Engineer: Which surface of the target does the binder cover?

Analyst: The target is a plasmid maintenance system killer protein from unclassified Opitutae, possibly just one domain of it. A minibinder of 94 residues covers a patch of helix and neighbouring strands, where hydrophobic side chains lie among charged ones. Nothing here is measured in a lab: every structure and outcome is a computed prediction.

Engineer: The target sequence is: MEPYDFALDAEAIHAFTSESGREREKLLQIFDGLARHPFEPGDYSESGLTGREYQVKLQDDLIVTWWVDHAAKEVRIVRLEWA

The starting binder is: SARELFNYNVGLYRGTFEFLMEEGDPKSAGVFAKAVIQNEPNPDVIKAFLDFAVEEAKKADLDTRRRLLEALEKRGVEKDPLGKEHVEKVRKLV

The two are predicted to dock like this:
Amino acid sequence: MEPYDFALDAEAIHAFTSESGREREKLLQIFDGLARHPFEPGDYSESGLTGREYQVKLQDDLIVTWWVDHAAKEVRIVRLEWA
Amino acid sequence: SARELFNYNVGLYRGTFEFLMEEGDPKSAGVFAKAVIQNEPNPDVIKAFLDFAVEEAKKADLDTRRRLLEALEKRGVEKDPLGKEHVEKVRKLV
């Protein structure tokens, strides 16, 4: 299987760049983990406005939302929220 | 106006990239550059940002330039034609 990578959508990149350097490094480790396991589901899924299925996972105090673009081999991270 | 919106978006991208590079975080700067390429619909805005990003990289020391290049390559930025051109320019700085 060819390796997957992650990509941040506009809302997620804004949240990412607003964090400190230490927190950004932790986020990158989480994103790399998602990309290493692109077929693993999140804690639950939800449908977007276009019907696309998004995975949602709570990791520590972070709620991360993504979908997988299998054609591009990318985990597309669309939202970062802190609980 | 369209020109005013263009200048505003380019300024936001440039400021964010500059901040990350000046903070010594070229890994995050590479992730951000990929996000601009993938999410910005106007290719002229992407080009203006990427030209700025090359000039910003020139201000950094050699180690930071190498780390930026590594991040751009790892994130597959070269898969996009504008990204490929950018990576080639950064490669010449290391």

The first variant has F32Y in the binder's helix 2 and E70N in helix 4. How does it fare?

Analyst: It is a better predicted binder, and both changes are kept. F32 rests against the target's I13, while Y32 keeps the aromatic ring and reaches T17 as well, though the binder's V31 loses touch with the target's L8. Position 70 makes no lasting contact either way. The tyrosine's reach is the likelier explanation, but the two changes are not separated.

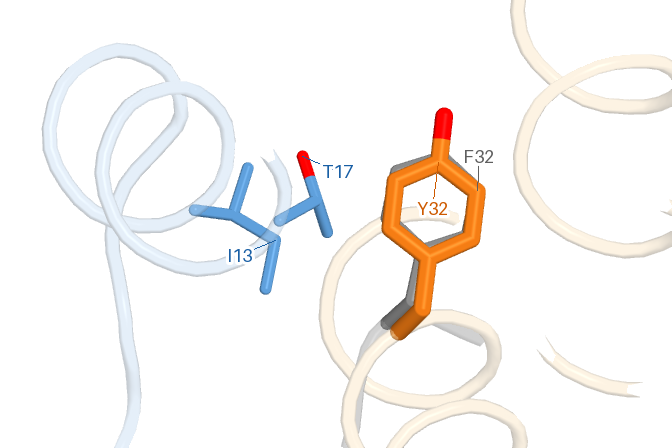
F32Y beside the target's I13 and T17, with the old side chain gray, the new one orange and target residues blue. The close-ups each come from a single predicted structure, whose polar contacts are dashed; some don't hold up in repeat predictions, and the text doesn't count them.

Engineer: What about S28Y, also in helix 2?

Analyst: Predicted affinity is far lower. The small serine sits against the target's F16, and with tyrosine there is no reliable bound structure. That suggests too little room for a ring.

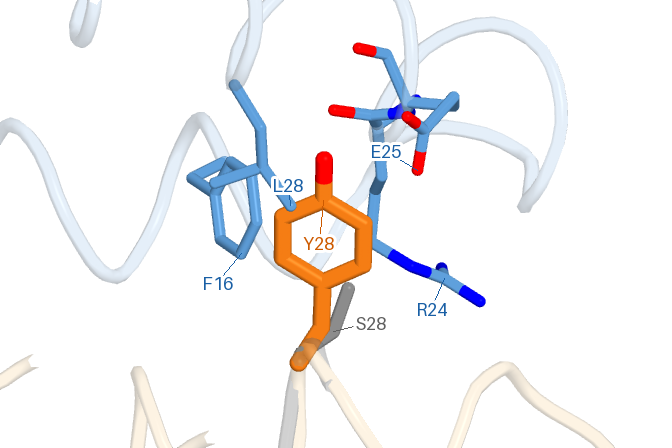
S28Y laid onto the earlier design's pose, near the target's F16, R24, E25 and L28.

Engineer: And L20I in helix 1, with K34S in helix 2?

Analyst: That variant ranks far lower. L20 leans on the target's R24. K34 forms salt bridges with the target's D5 and E74 and hydrogen bonds to the backbone of F6. No dependable complex emerges after the changes. A short, neutral serine cannot replace those bridges, though the branched isoleucine may contribute too.

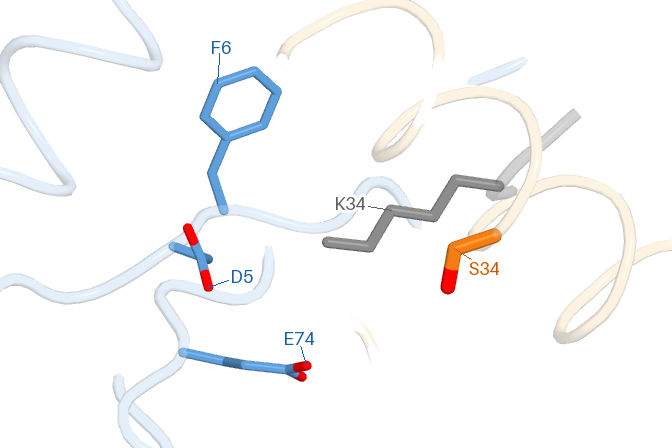
K34S with the target's D5, F6 and E74.

Engineer: Suppose K34H comes with R75H, in helix 4?

Analyst: The pair is predicted to weaken binding. H34 gives up the lysine's bridges and hydrogen bond and simply touches the target's A7. R75 bridges the target's D5 and D32 and lies against F6; H75 keeps F6 but has only a hydrogen bond to D5. Histidine is shorter and mostly uncharged, which probably suits this acidic patch less well.

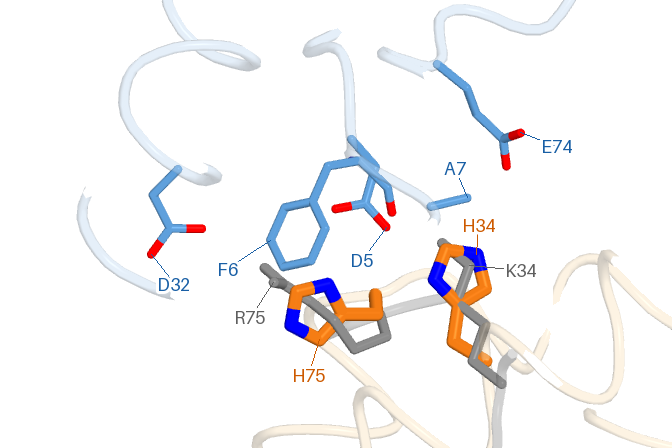
K34H and R75H among the target's D5, F6, A7, D32 and E74.

Engineer: What do V31Y and A35L do in helix 2?

Analyst: They make a much poorer predicted binder. V31 sits on the target's F6 and A35 on I13. With both enlarged, the binder cannot be placed with confidence. Either may crowd the hydrophobic surface and hold the helix away.

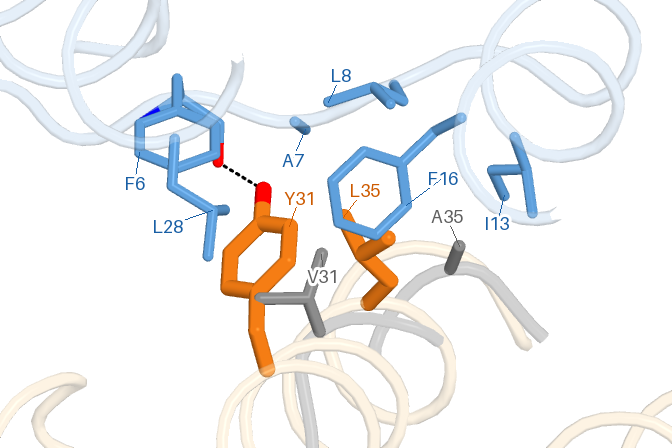
V31Y and A35L near the target's F6, L8, I13 and F16.

Engineer: Take D25I, in the loop before helix 2, together with S28W, N39H and R75W.

Analyst: Predicted affinity falls sharply, and the binding position becomes uncertain. Beforehand, D25 pairs with the target's R24, and N39 hydrogen bonds to the backbone of L8 and touches D9. The variant removes the charges of D25 and R75 and puts another large ring where S28 meets the target's F16. No single change can be blamed.

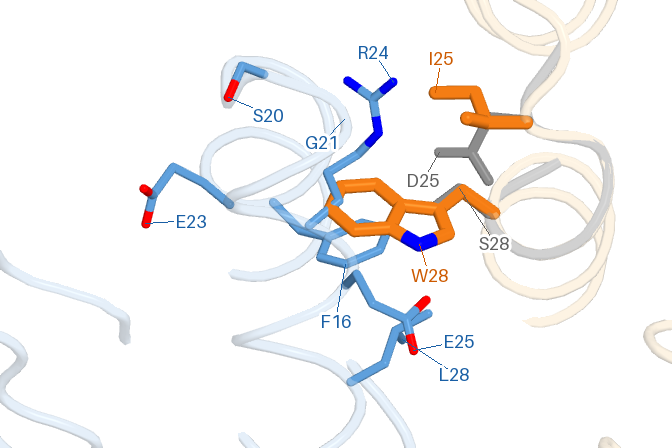
S28W and D25I laid onto the earlier design's pose, near the target's F16, R24, E25 and L28.

Engineer: How about F19M in helix 1, V31T and Y32H in helix 2, and K74R in helix 4?

Analyst: The combination ranks much lower. T31 and H32 only graze the target, where V31 lies against F6 and Y32 against I13 and T17. R74 loses the lysine's salt bridge to the target's D32, and position 19 is marginal before and after. More polar side chains facing hydrophobic ones may be part of the cost.

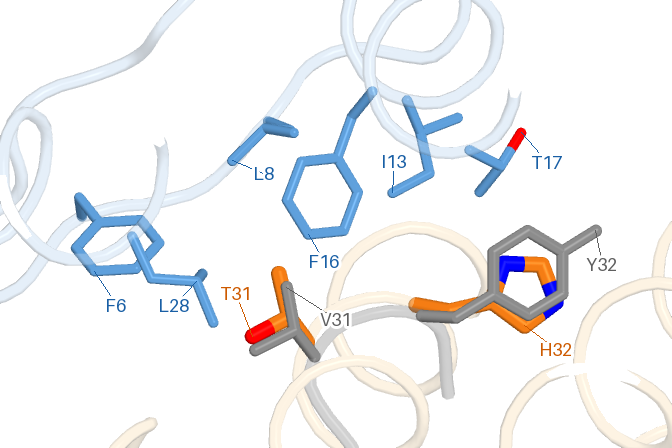
V31T and Y32H with the target's F6, L8, I13, F16, T17 and L28.

Engineer: And F19R by itself?

Analyst: It is predicted to strengthen binding, and joins the best design so far. The phenylalanine merely brushes the target's R24, whereas the long arginine donates a hydrogen bond to the backbone of the target's T17. That bond seems to outweigh bringing a positive charge close to R24.

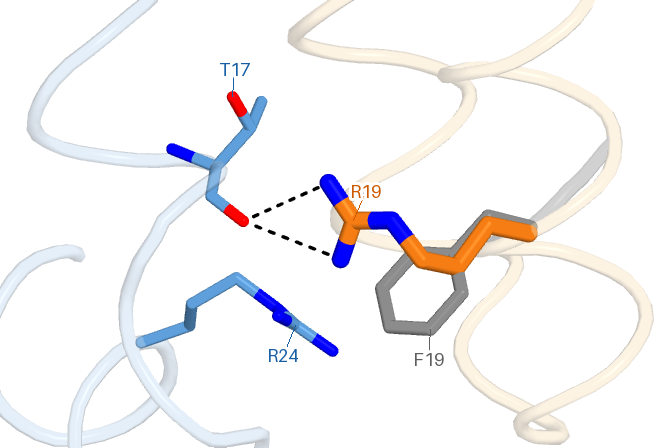
F19R beside the target's T17 and R24.

Engineer: What happens with S28Y and R75V on that design?

Analyst: This is a far poorer predicted binder, with no trustworthy pose. S28 now hydrogen bonds to the target's R24 as well as touching F16, so it offers more than small size. Valine cannot supply R75's bridges to the target's D5 and D32, but S28Y alone has a similarly large effect earlier, so the valine's share is unclear.

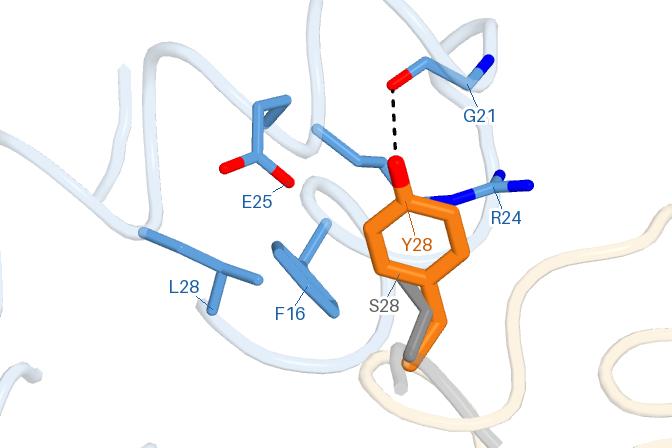
S28Y near the target's F16, G21, R24, E25 and L28.

Engineer: What about L12H in helix 1, with R75N?

Analyst: Predicted affinity is lower. Position 12 has no stable contact in either form. N75 loses both salt bridges and scarcely reaches the target's D5 and F6. Its neighbours rearrange: the binder's K34 trades its links to D5 and F6 for contact with A7, Q38 moves from the target's E74 to R76, and the binder's K79 picks up D5. The arginine appears to support a wider network.

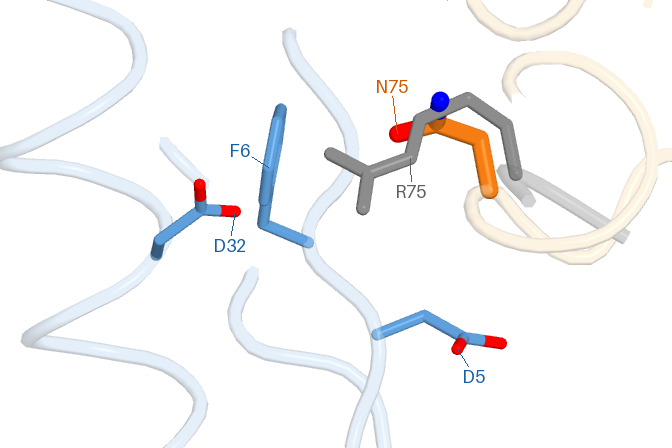
R75N with the target's D5, F6 and D32.

Engineer: Does A60Q, in a binder loop, matter?

Analyst: It ranks about the same and is not kept. Neither side chain engages the target, which fits the lack of effect.

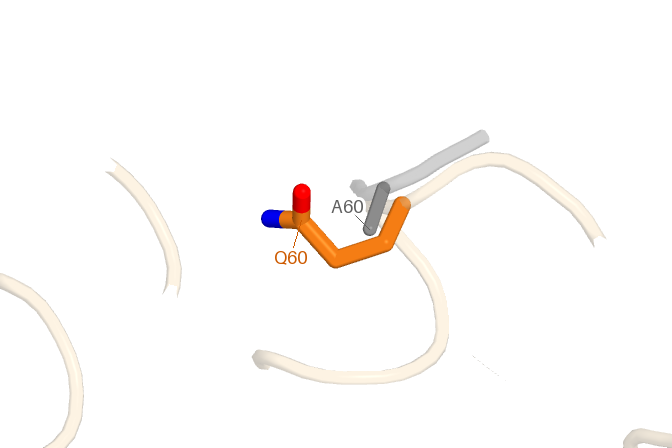
A60Q, with no target residue close enough to draw.

Engineer: And L12K with D63E, in helix 4?

Analyst: Predicted affinity is essentially unchanged, so these are left out too. Neither position holds a contact before or after. This tolerance at 12 hints that R75N is the costly partner of L12H, although lysine is not histidine.

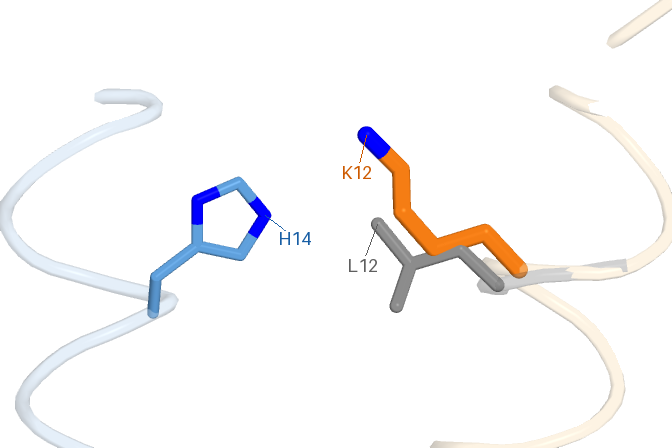
L12K near the target's H14.

Engineer: What of E23D in helix 1, with V31L, Y32S and K34G?

Analyst: Together they are predicted to weaken binding greatly, leaving no convincing complex. E23 bridges to the target's R24, and aspartate has less reach. V31, here touching the target's F6 and F16, grows larger, while serine removes the ring covering I13 and T17. Glycine removes K34's bridge to the target's D5 and tends to destabilize helices. Any of these could contribute.

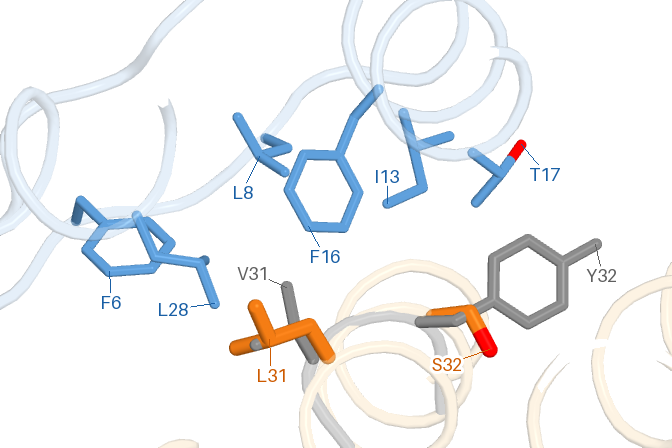
V31L and Y32S laid onto the earlier design's pose, near the target's F6, I13, F16 and T17.

Engineer: How do P26L and A33V in helix 2 fare, with L62K and R66E in helix 4?

Analyst: The variant ranks higher, and all four are carried forward. None makes a persistent target contact before or after. Elsewhere, the binder's L20 loses its packing against the target's R24, and K74 its bridge to the target's D32. The contacts do not explain the gain; an effect on the binder's own fold is only a guess.

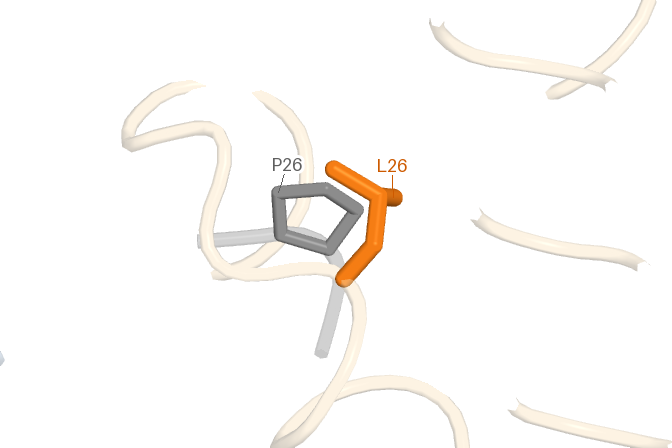
P26L, with no target residue close enough to draw.

Engineer: What about L20Y, D25Y, Y32W and K34A?

Analyst: That makes a much poorer predicted binder, without a credible placement. L20 only skims the target by now, but D25 bridges to its R24, and K34 to its D5 and E74. Both charges disappear, and a larger ring has to fit where Y32 meets the target's I13 and T17. Lost charge pairing is a plausible cause, as is crowding.

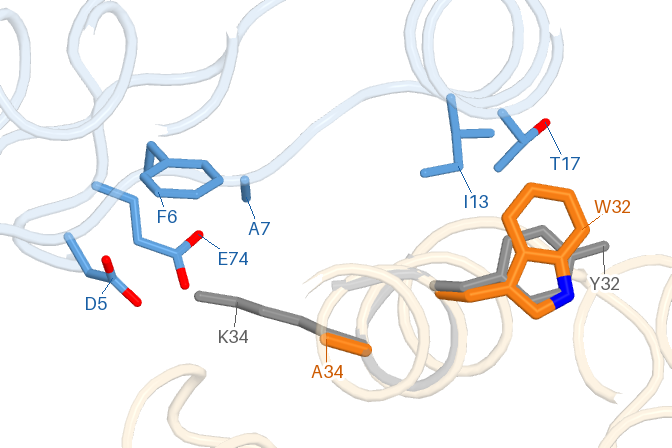
Y32W and K34A laid onto the earlier design's pose, near the target's D5, F6, I13, T17 and E74.

Engineer: And E23K alone?

Analyst: Predicted affinity is far lower. The glutamate forms a salt bridge with the target's R24, while the lysine hardly meets it. Reversing the charge presumably turns attraction into repulsion, in a spot where the binder's R19 already adds positive charge.

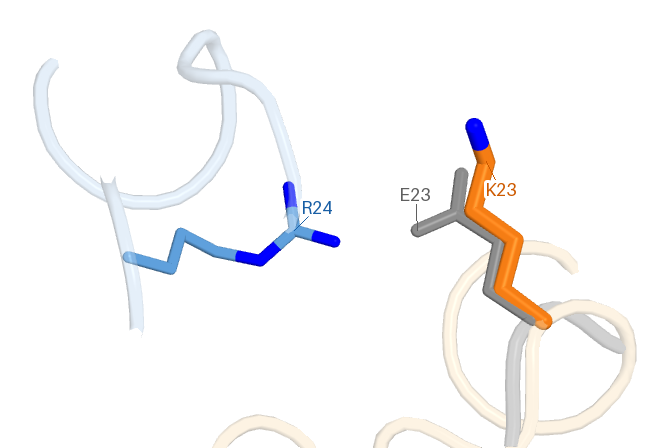
E23K beside the target's R24.

Engineer: What happens with E23M, S28Y, V31Y and Y32E?

Analyst: The variant ranks far lower, and its pose is unresolved. Methionine cannot form E23's bridge to the target's R24. Tyrosines replace the compact residues against the target's F16 and F6, and a charge replaces the ring on I13 and T17. This fits the earlier patterns without isolating any one.

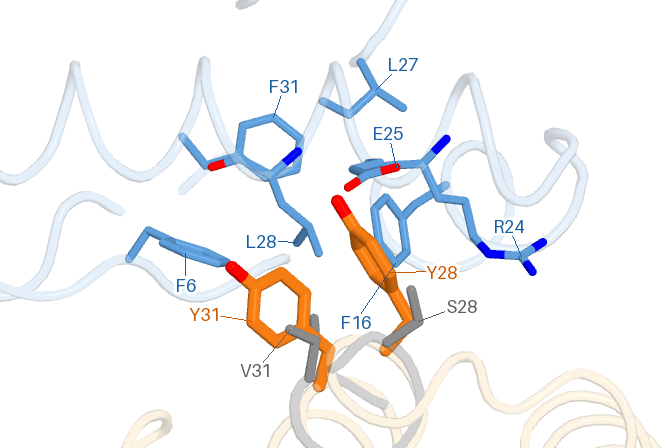
V31Y and S28Y laid onto the earlier design's pose, near the target's F6, F16, R24 and L28.

Engineer: Which design comes out best overall?

Analyst: The one carrying F19R, P26L, F32Y, A33V, L62K, R66E and E70N. It is a far better predicted binder than the start, with a confidently modelled interface.

Its sequence is: SARELFNYNVGLYRGTFERLMEEGDLKSAGVYVKAVIQNEPNPDVIKAFLDFAVEEAKKADKDTRERLLNALEKRGVEKDPLGKEHVEKVRKLV

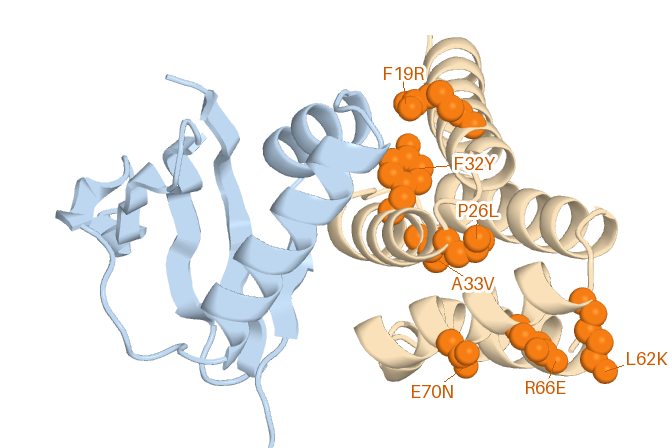
The whole final complex, with the target pale blue, the binder pale orange and side chains that differ from the start as orange spheres.

Engineer: So what does this target want from a binder?

Analyst: The predictions favor a closely fitting helix 2 with matched charges on either side. On the binder, that means compact S28, V31 and A35 against the target's F16, F6 and I13, and tyrosine at 32 across I13 and T17. The target's R24 calls for acidic partners, E23 and D25, while its D5, D32 and E74 suit the long, positive K34 and R75. Hydrogen bonds from the binder's R19 and N39 to the target backbone, and from Q38 to E74, complete the interface.

The predictions argue most directly against a bulky ring at 28 and a positive charge at 23. Enlarging 31 and 35, replacing the tyrosine at 32, or removing the charge at 25, 34 or 75 also looks unfavorable, though that evidence comes only from combined changes.